The binder covered a mixed surface on an Actinomycetes acetyltransferase (GNAT) domain-containing protein: a helical stretch rich in acidic residues, the tyrosine-bearing strands beside it, and loops carrying further aromatic and nonpolar side chains.

Target sequence: MAAPSLHVRPLTRADRSAVRDLALINNMFAPEDMTGFDEMLSGYLDATMPEHQWAVAVSEANPAIQGACYWAPEPFADRVWNLYFLAVDPAVHGRGAGSALVDHVVTILTSAGESIARVLIVETSSTDSYRRARHFYLARGFVQEATIREFYGPSDDKIVFWRRISG

Starting 76-residue minibinder: TAGVLILLKPLIMLLRALMRPLRASGDEGEKRAIAAHIERVLDISRGILERRKDNPAFRPLAEQVEQIEREFRASQ

Predicted complex (target, then binder):
Amino acid sequence: MAAPSLHVRPLTRADRSAVRDLALINNMFAPEDMTGFDEMLSGYLDATMPEHQWAVAVSEANPAIQGACYWAPEPFADRVWNLYFLAVDPAVHGRGAGSALVDHVVTILTSAGESIARVLIVETSSTDSYRRARHFYLARGFVQEATIREFYGPSDDKIVFWRRISG
Amino acid sequence: TAGVLILLKPLIMLLRALMRPLRASGDEGEKRAIAAHIERVLDISRGILERRKDNPAFRPLAEQVEQIEREFRASQ
């Protein structure tokens, strides 16, 4: 069966519960930290943080959310944006939701122009649990720009992926 | 780990974004609502940081939260 078309759109209030579940099923945060995730979503949904953006990937055949992402300006940097969050439902890995979300972010930032967006970064880890993510970003035109050894602890380095948007 | 920075950096940015209207508002009801929101986000942020108090990578973020709290208390 051919995979149904994916549509990427802004996150809405109705999506909150499903996006929260994506973060949990991907083991991105300890359950005790989820109140922070809830507050981050509220900042976006209530327009307290207008430069902070969320999008979801849905299929035409099934309105269930297949993935979500969040990007925002990197503080203390010149027109650098950070893709802080990208999660895809494990049941649909390899069906293009991650690529569609990244392509959407790159399109939005490119369309905003050089005065707004120059660079997109992603902060990852050197651990084995991030190996698939690191390969994914390399395949999406990012380069491994920096490694900060033991940033997260012994044997757990911060690995920063970088991609030019404009300029 | 890397995921915790996804929470802490935006929460700190939210705290800073809330401090501006708190200082600028002339309405006491609005100021109380904003202050209550800041209190909630401070409590959440401190909880996350307390669970990572033995990890020195989080010290700069803890210092930022502490600085924001001092500024907030001084404005109250």

All structures and binding outcomes here were computed, not measured. In the starting model, the binder's first helix ran from target Tyr130 and Tyr152 at one end of the site to Thr48 and Met49 at the other. Its second helix lay along target Glu32, Asp33, Thr35 and Glu39. Each round mutated the baseline, meaning the best binder so far.

## Round 1

Lys9→Met + Leu14→Tyr was predicted to impair binding severely. Binder Lys9 had formed salt bridges with target Glu74 and Glu123, whereas methionine only grazed Pro75 and Tyr84. The new tyrosine kept target Met49 but exchanged Glu39 and Thr48 for Gly43 and His52. Removing a positive charge from between two carboxylates was a plausible cause, although neither mutation was tested alone.

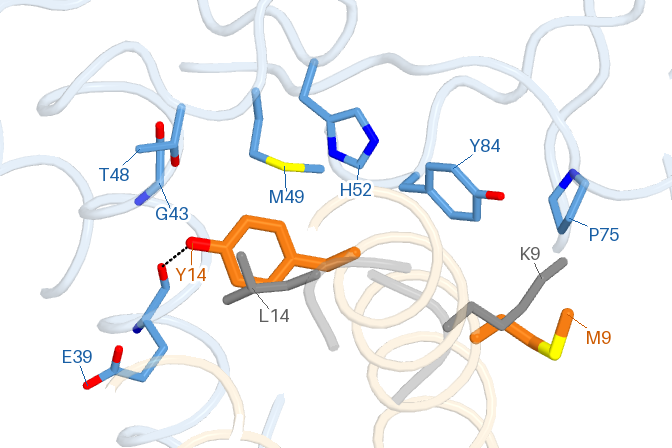
Leu14→Tyr and Lys9→Met near target Met49, His52, Pro75 and Tyr84, with old side chains gray, new ones orange and target residues blue. Throughout, dashed lines are the polar contacts of just the one model drawn; the discussion ignores those that don't recur across predictions.

## Round 2

With Ile6→Leu + Val41→Arg, predicted affinity fell sharply. Binder residue 6 left the rings of target Phe29 and Tyr84 for Glu123, and binder Met13 lost target His52 and Tyr84. On the second helix, Arg41 added a salt bridge to target Glu39, which apparently could not offset the poorer packing of the first.

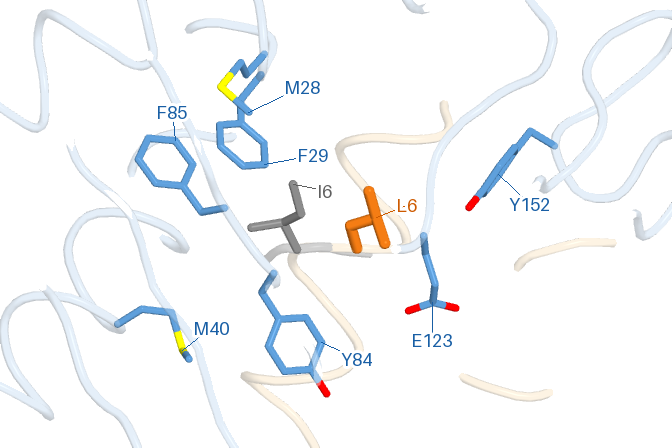
Ile6→Leu among target Phe29, Tyr84, Phe85 and Glu123.

## Round 3

Ala2→Leu + Pro21→Arg outperformed the starting design in silico and became the baseline. Alanine had touched target Tyr130 and Tyr152, and the longer leucine also reached Glu123 and Thr124. At the other end of the first helix, Arg21 hydrogen-bonded to target Thr48, where proline had made no lasting contact. Fuller packing, the new bond or the removal of a helical proline could each have contributed.

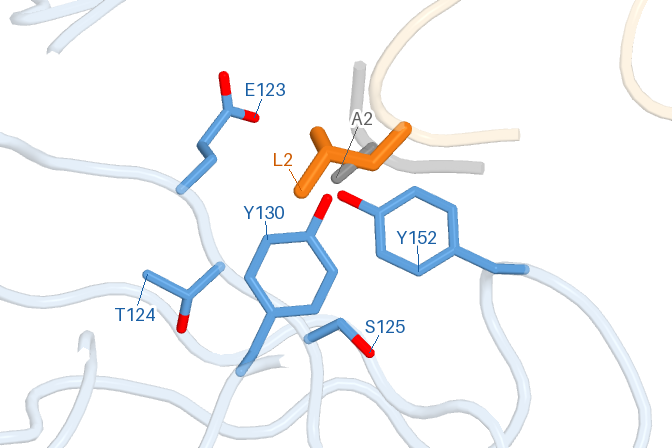
Ala2→Leu beside target Glu123, Thr124, Tyr130 and Tyr152.

## Round 4

Leu14→Tyr + Arg20→Glu was expected to hurt and was not kept. Binder Leu14 had rested on target Thr48 and Met49. Tyrosine spread over Glu39, Gly43 and Met49 and hydrogen-bonded to Thr48, but binder Leu18 lost its own contact with that threonine. Residue 20 had no stable partner in either form, though a more negative binder may have suited this acidic surface less well.

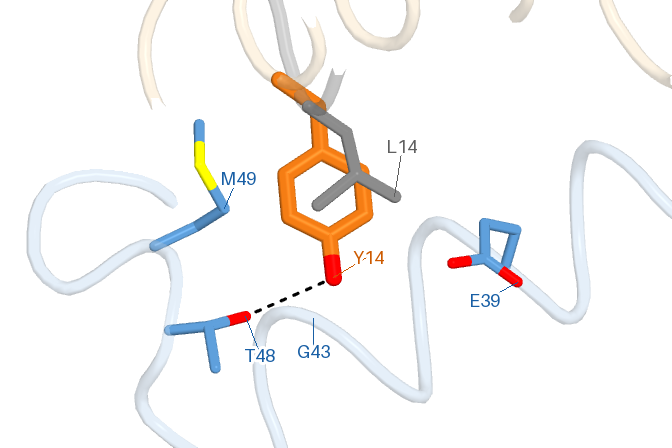
Leu14→Tyr with target Glu39, Gly43, Thr48 and Met49.

## Round 5

After Pro10→Ile + Leu14→Tyr, predicted affinity rose substantially, and both mutations were carried forward. Binder Ile10 retained proline's contacts with target Met40 and Tyr70 and added Tyr84. The tyrosine extended beyond target Thr48 and Met49 to Glu39, Ser42, Gly43 and Asp46, hydrogen-bonding to the last.

Because Tyr14 had already appeared in two losing pairs, position 10 seemed the likelier source of the gain. Proline lacks the backbone NH that helices use for hydrogen bonding, so its replacement may have steadied the helix as well as enlarging the contact.

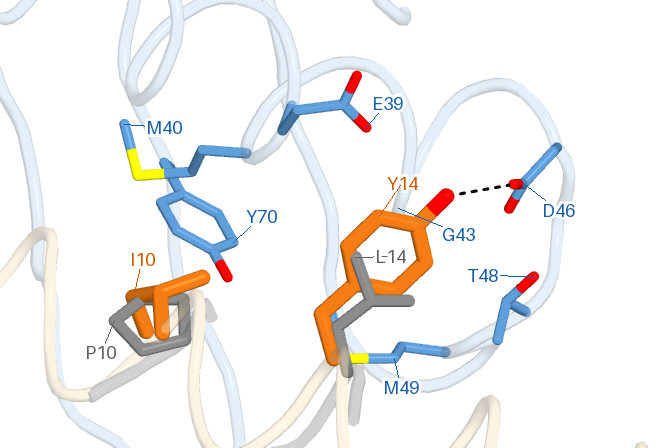
Leu14→Tyr and Pro10→Ile against target Met40, Asp46, Met49 and Tyr70.

## Round 6

The variant with Leu5→Gln + Arg51→Phe was less likely to bind, by the model, than the new baseline. Glutamine stayed against target Tyr152, as leucine had. Phenylalanine still touched target Glu32 but could not reproduce arginine's hydrogen bond to that residue's backbone or its salt bridge with Asp33. These polar losses offered the simplest explanation.

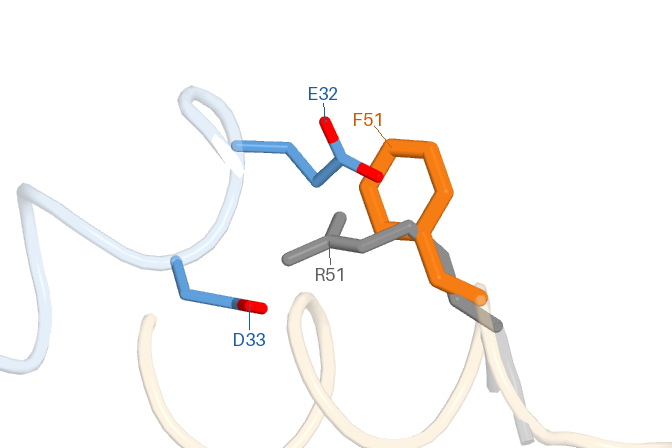
Arg51→Phe next to target Glu32 and Asp33.

## Round 7

Leu2→Ile + Arg21→Asn left predicted affinity essentially unchanged, so the baseline stood. Isoleucine traded target Glu123 for Ser125 while holding Thr124, Tyr130 and Tyr152. Asparagine gave up the hydrogen bond to target Thr48 and scarcely reached it, suggesting that this bond was dispensable.

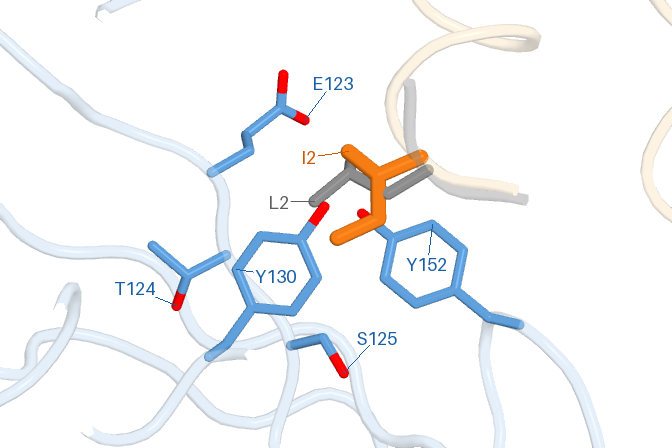
Leu2→Ile near target Thr124, Ser125, Tyr130 and Tyr152.

## Round 8

Leu2→Phe + Ile44→Gln underperformed the baseline in silico by a wide margin. Phenylalanine kept leucine's partners and added target Ser125. On the second helix, residue 44 gained a hydrogen bond to target Thr35 and contact with Gly36 but left Glu39. Meanwhile, target Tyr84 lost both its packing with binder Ile6 and its hydrogen bond with binder Lys9. Either the bulky ring or the polar glutamine may have shifted the binder's seating.

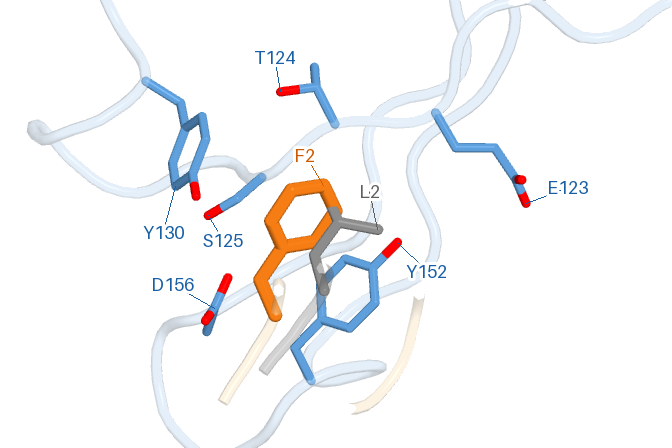
Leu2→Phe amid target Glu123, Ser125, Tyr130 and Tyr152.

## Round 9

Leu7→Phe + Ala57→Phe was expected to hurt considerably. Binder Phe7 added target Asp33 and Phe37 to leucine's partners, Phe29, Gly36 and Met40. On the third helix, Phe57 settled against target Phe151 and Tyr152, where alanine had only brushed the former. Binder Leu2 and Leu11 each lost some packing, and Lys9 lost its hydrogen bond to target Tyr84, so the added rings may have disturbed the fit elsewhere.

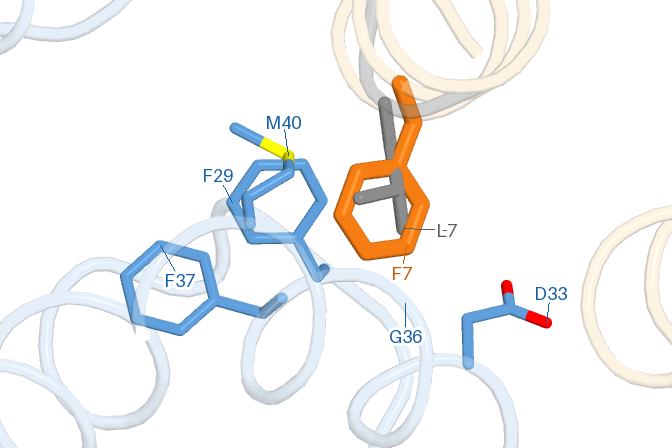
Leu7→Phe facing target Phe29, Asp33, Gly36, Phe37 and Met40.

## Round 10

Leu7→Ile + Leu11→Ala brought a steep fall in predicted affinity. Binder residue 7 no longer reached target Met40, and alanine lost the hold that Leu11 had on target Gly36 and Glu39. Binder Tyr14 also lost its hydrogen bond to target Asp46. Glycine leaves a hollow on a helix surface, which alanine was probably too short to cover.

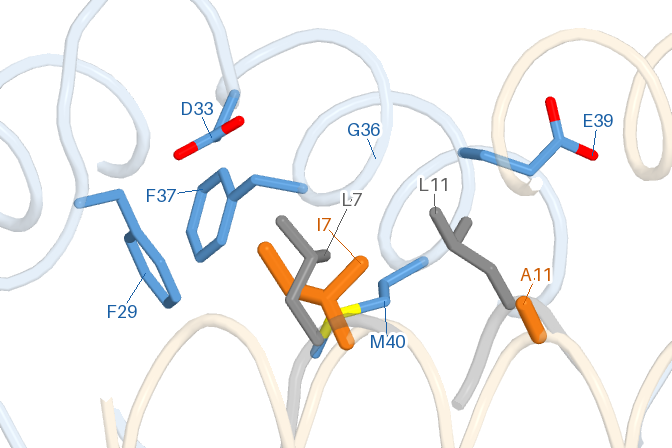
Leu7→Ile and Leu11→Ala along target Phe29, Gly36, Glu39 and Met40.

## Round 11

Leu7→Phe + Leu11→Lys made the design far less likely to bind, by the model. The binder could not be placed reliably, so no contacts were available to explain the result. The two leucines had covered target Phe29, Gly36, Glu39 and Met40, and the nearby glutamate was evidently not enough to make this lysine-bearing pair favorable.

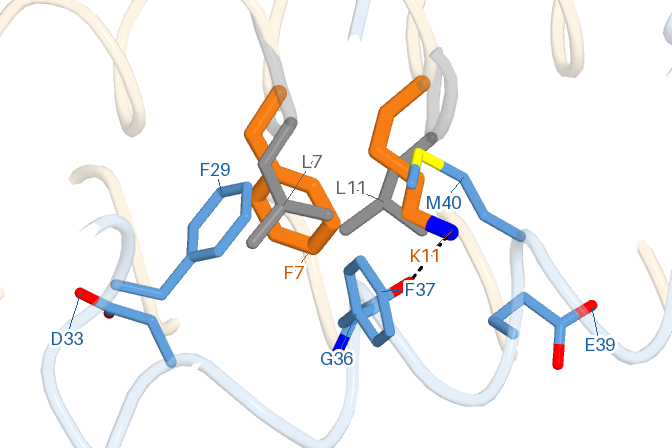
Leu7→Phe and Leu11→Lys with target Phe29, Gly36, Glu39 and Met40.

## Round 12

Ile48→His + Arg51→His was predicted to impair binding. Binder His48 leaned on target Asp33, which isoleucine had hardly touched, but His51 lost all of arginine's interactions with Glu32 and Asp33. Histidine is shorter and mostly uncharged at neutral pH. As in round 6, the result suggested that this acidic patch preferred a long cationic side chain.

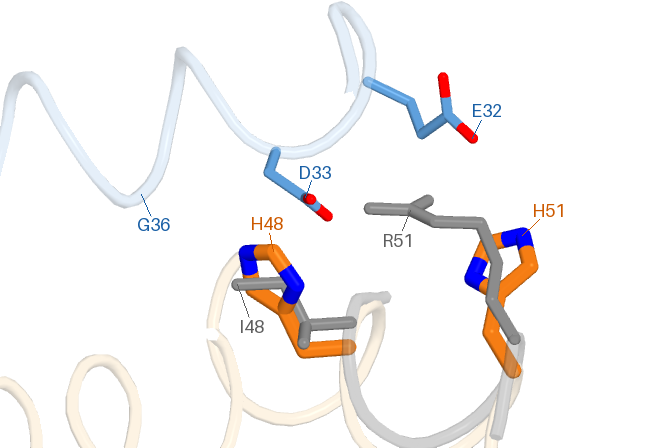
Ile48→His and Arg51→His opposite target Glu32, Asp33 and Gly36.

## Round 13

Lys9→Arg + Arg21→Lys roughly matched the baseline in silico and was not adopted. Binder Lys9 had paired with target Glu74, touched Pro75 and hydrogen-bonded to Tyr84. Arginine instead formed a salt bridge with target Glu123, close to the like charge of Lys158. Binder Lys21 touched target Thr48 without a hydrogen bond. Read alongside round 1, this suggested that a positive charge at position 9 mattered more than its particular partner.

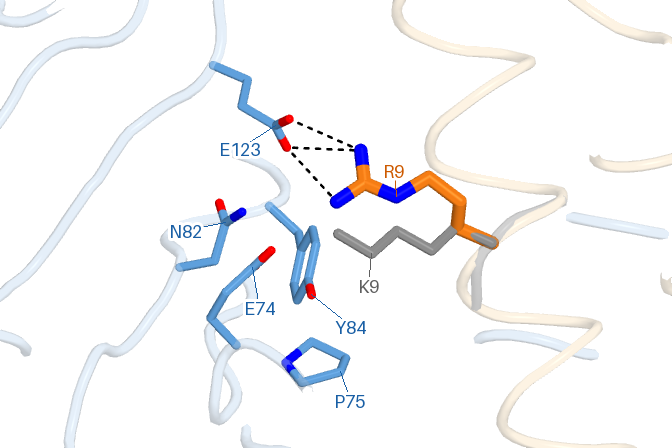
Lys9→Arg among target Glu74, Pro75, Tyr84 and Glu123.

## Round 14

With Ile10→Val + Tyr14→Leu, predicted affinity held about level, and the baseline was retained. Valine kept target Met40 and Tyr70 but not Tyr84, while leucine kept Glu39, Thr48 and Met49 without the hydrogen bond to Asp46. This variant differed from the round 3 design only by Pro10→Val, yet it rivaled the round 5 design. Replacing the proline therefore appeared to account for most of that earlier gain.

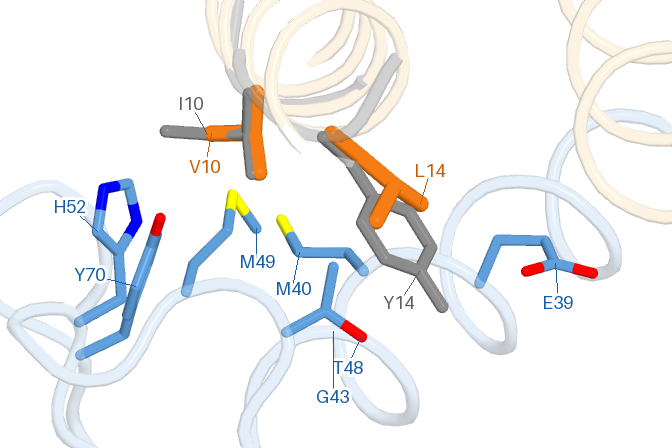
Tyr14→Leu and Ile10→Val beside target Glu39, Met40, Met49 and Tyr70.

## Round 15

Leu11→Ile + Leu18→Val was predicted to impair binding greatly. Binder Ile11 held target Gly36 but lost Glu39, and Val18 fell short of target Thr48. Between them, binder Tyr14 slipped off target Glu39 and Ser42. Both replacements branch close to the backbone and favor helices less than leucine does, which may explain the cost of such conservative changes.

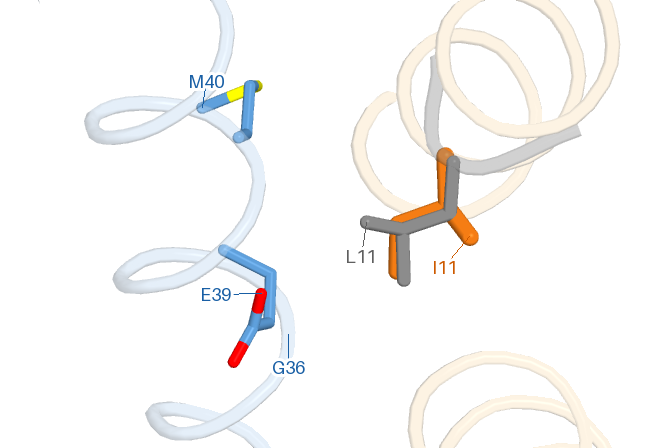
Leu11→Ile against target Gly36, Glu39 and Met40.

## Round 16

Ile6→Val + Leu18→Phe underperformed in silico. Valine preserved the contact with target Tyr84, but phenylalanine only skimmed Thr48 and Met49, where leucine had sat against Thr48. Binder Thr1 and Leu2 also lost target Tyr152 and Glu123, respectively. These scattered changes did not single out either mutation.

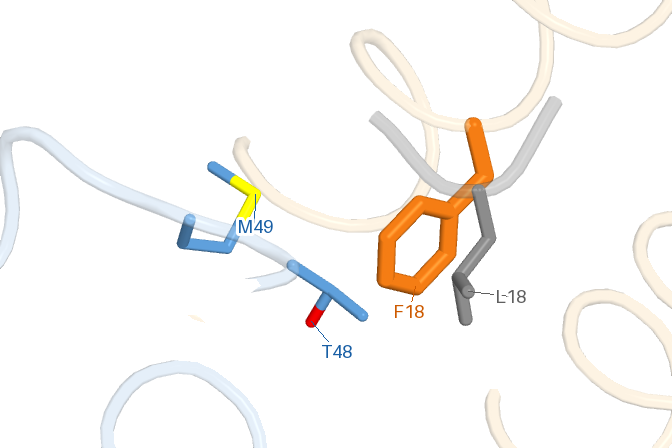
Leu18→Phe near target Thr48 and Met49.

## Round 17

Leu7→Ala + Leu11→Val was expected to hurt. The smaller side chains still touched target Phe29, Met40 and Glu39, but neither reached Gly36, and binder Leu18 lost target Thr48. Binder Val4 gained contacts with target Phe29 and Asp33, perhaps explaining why the decline was milder than for other pairs at these positions.

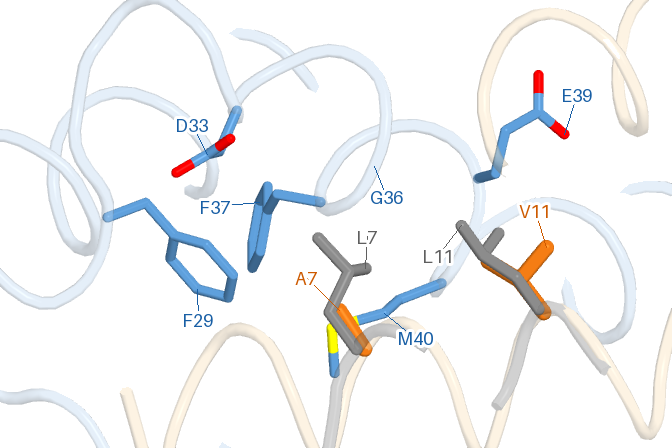
Leu7→Ala and Leu11→Val across from target Phe29, Gly36, Glu39 and Met40.

## The resulting design

The best design was the round 5 baseline, carrying Ala2→Leu + Pro10→Ile + Leu14→Tyr + Pro21→Arg. Its predicted affinity was far above that of the start, and its interface was modelled with confidence.

Final sequence: TLGVLILLKILIMYLRALMRRLRASGDEGEKRAIAAHIERVLDISRGILERRKDNPAFRPLAEQVEQIEREFRASQ

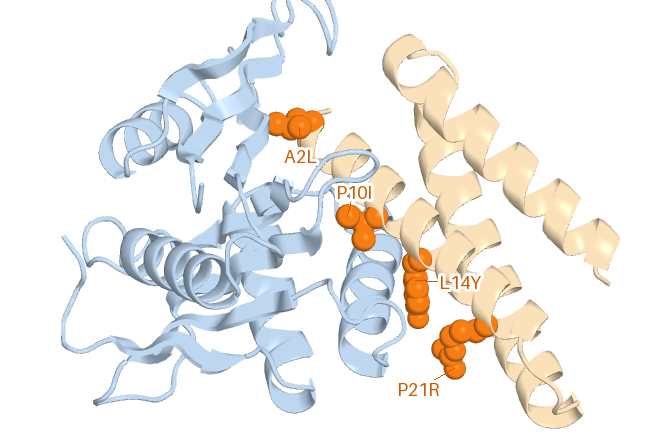
The final complex, with the target pale blue, the binder pale orange and side chains that differ from the start as orange spheres.

The predictions favored a binder whose first helix laid aliphatic side chains across the site. The clearest preference was for isoleucine or valine over proline at position 10, against target Met40 and Tyr70. The others were inferred from paired mutations. Position 2 suited leucine or isoleucine beside target Tyr130 and Tyr152, and position 6 suited isoleucine against Tyr84. Leucine was preferred at 7 and 11, over target Gly36, and at 18, against Thr48. Position 14 accepted tyrosine or leucine, and position 21 accepted arginine, lysine or asparagine.

Around this core, the models favored positive charges facing the target's acids: lysine or arginine at position 9 for Glu74 or Glu123, and arginine at 51 for Glu32 and Asp33. They disfavored variants that removed those charges or that shortened, enlarged or rebranched the leucines at 7, 11 and 18, even when new contacts appeared in exchange.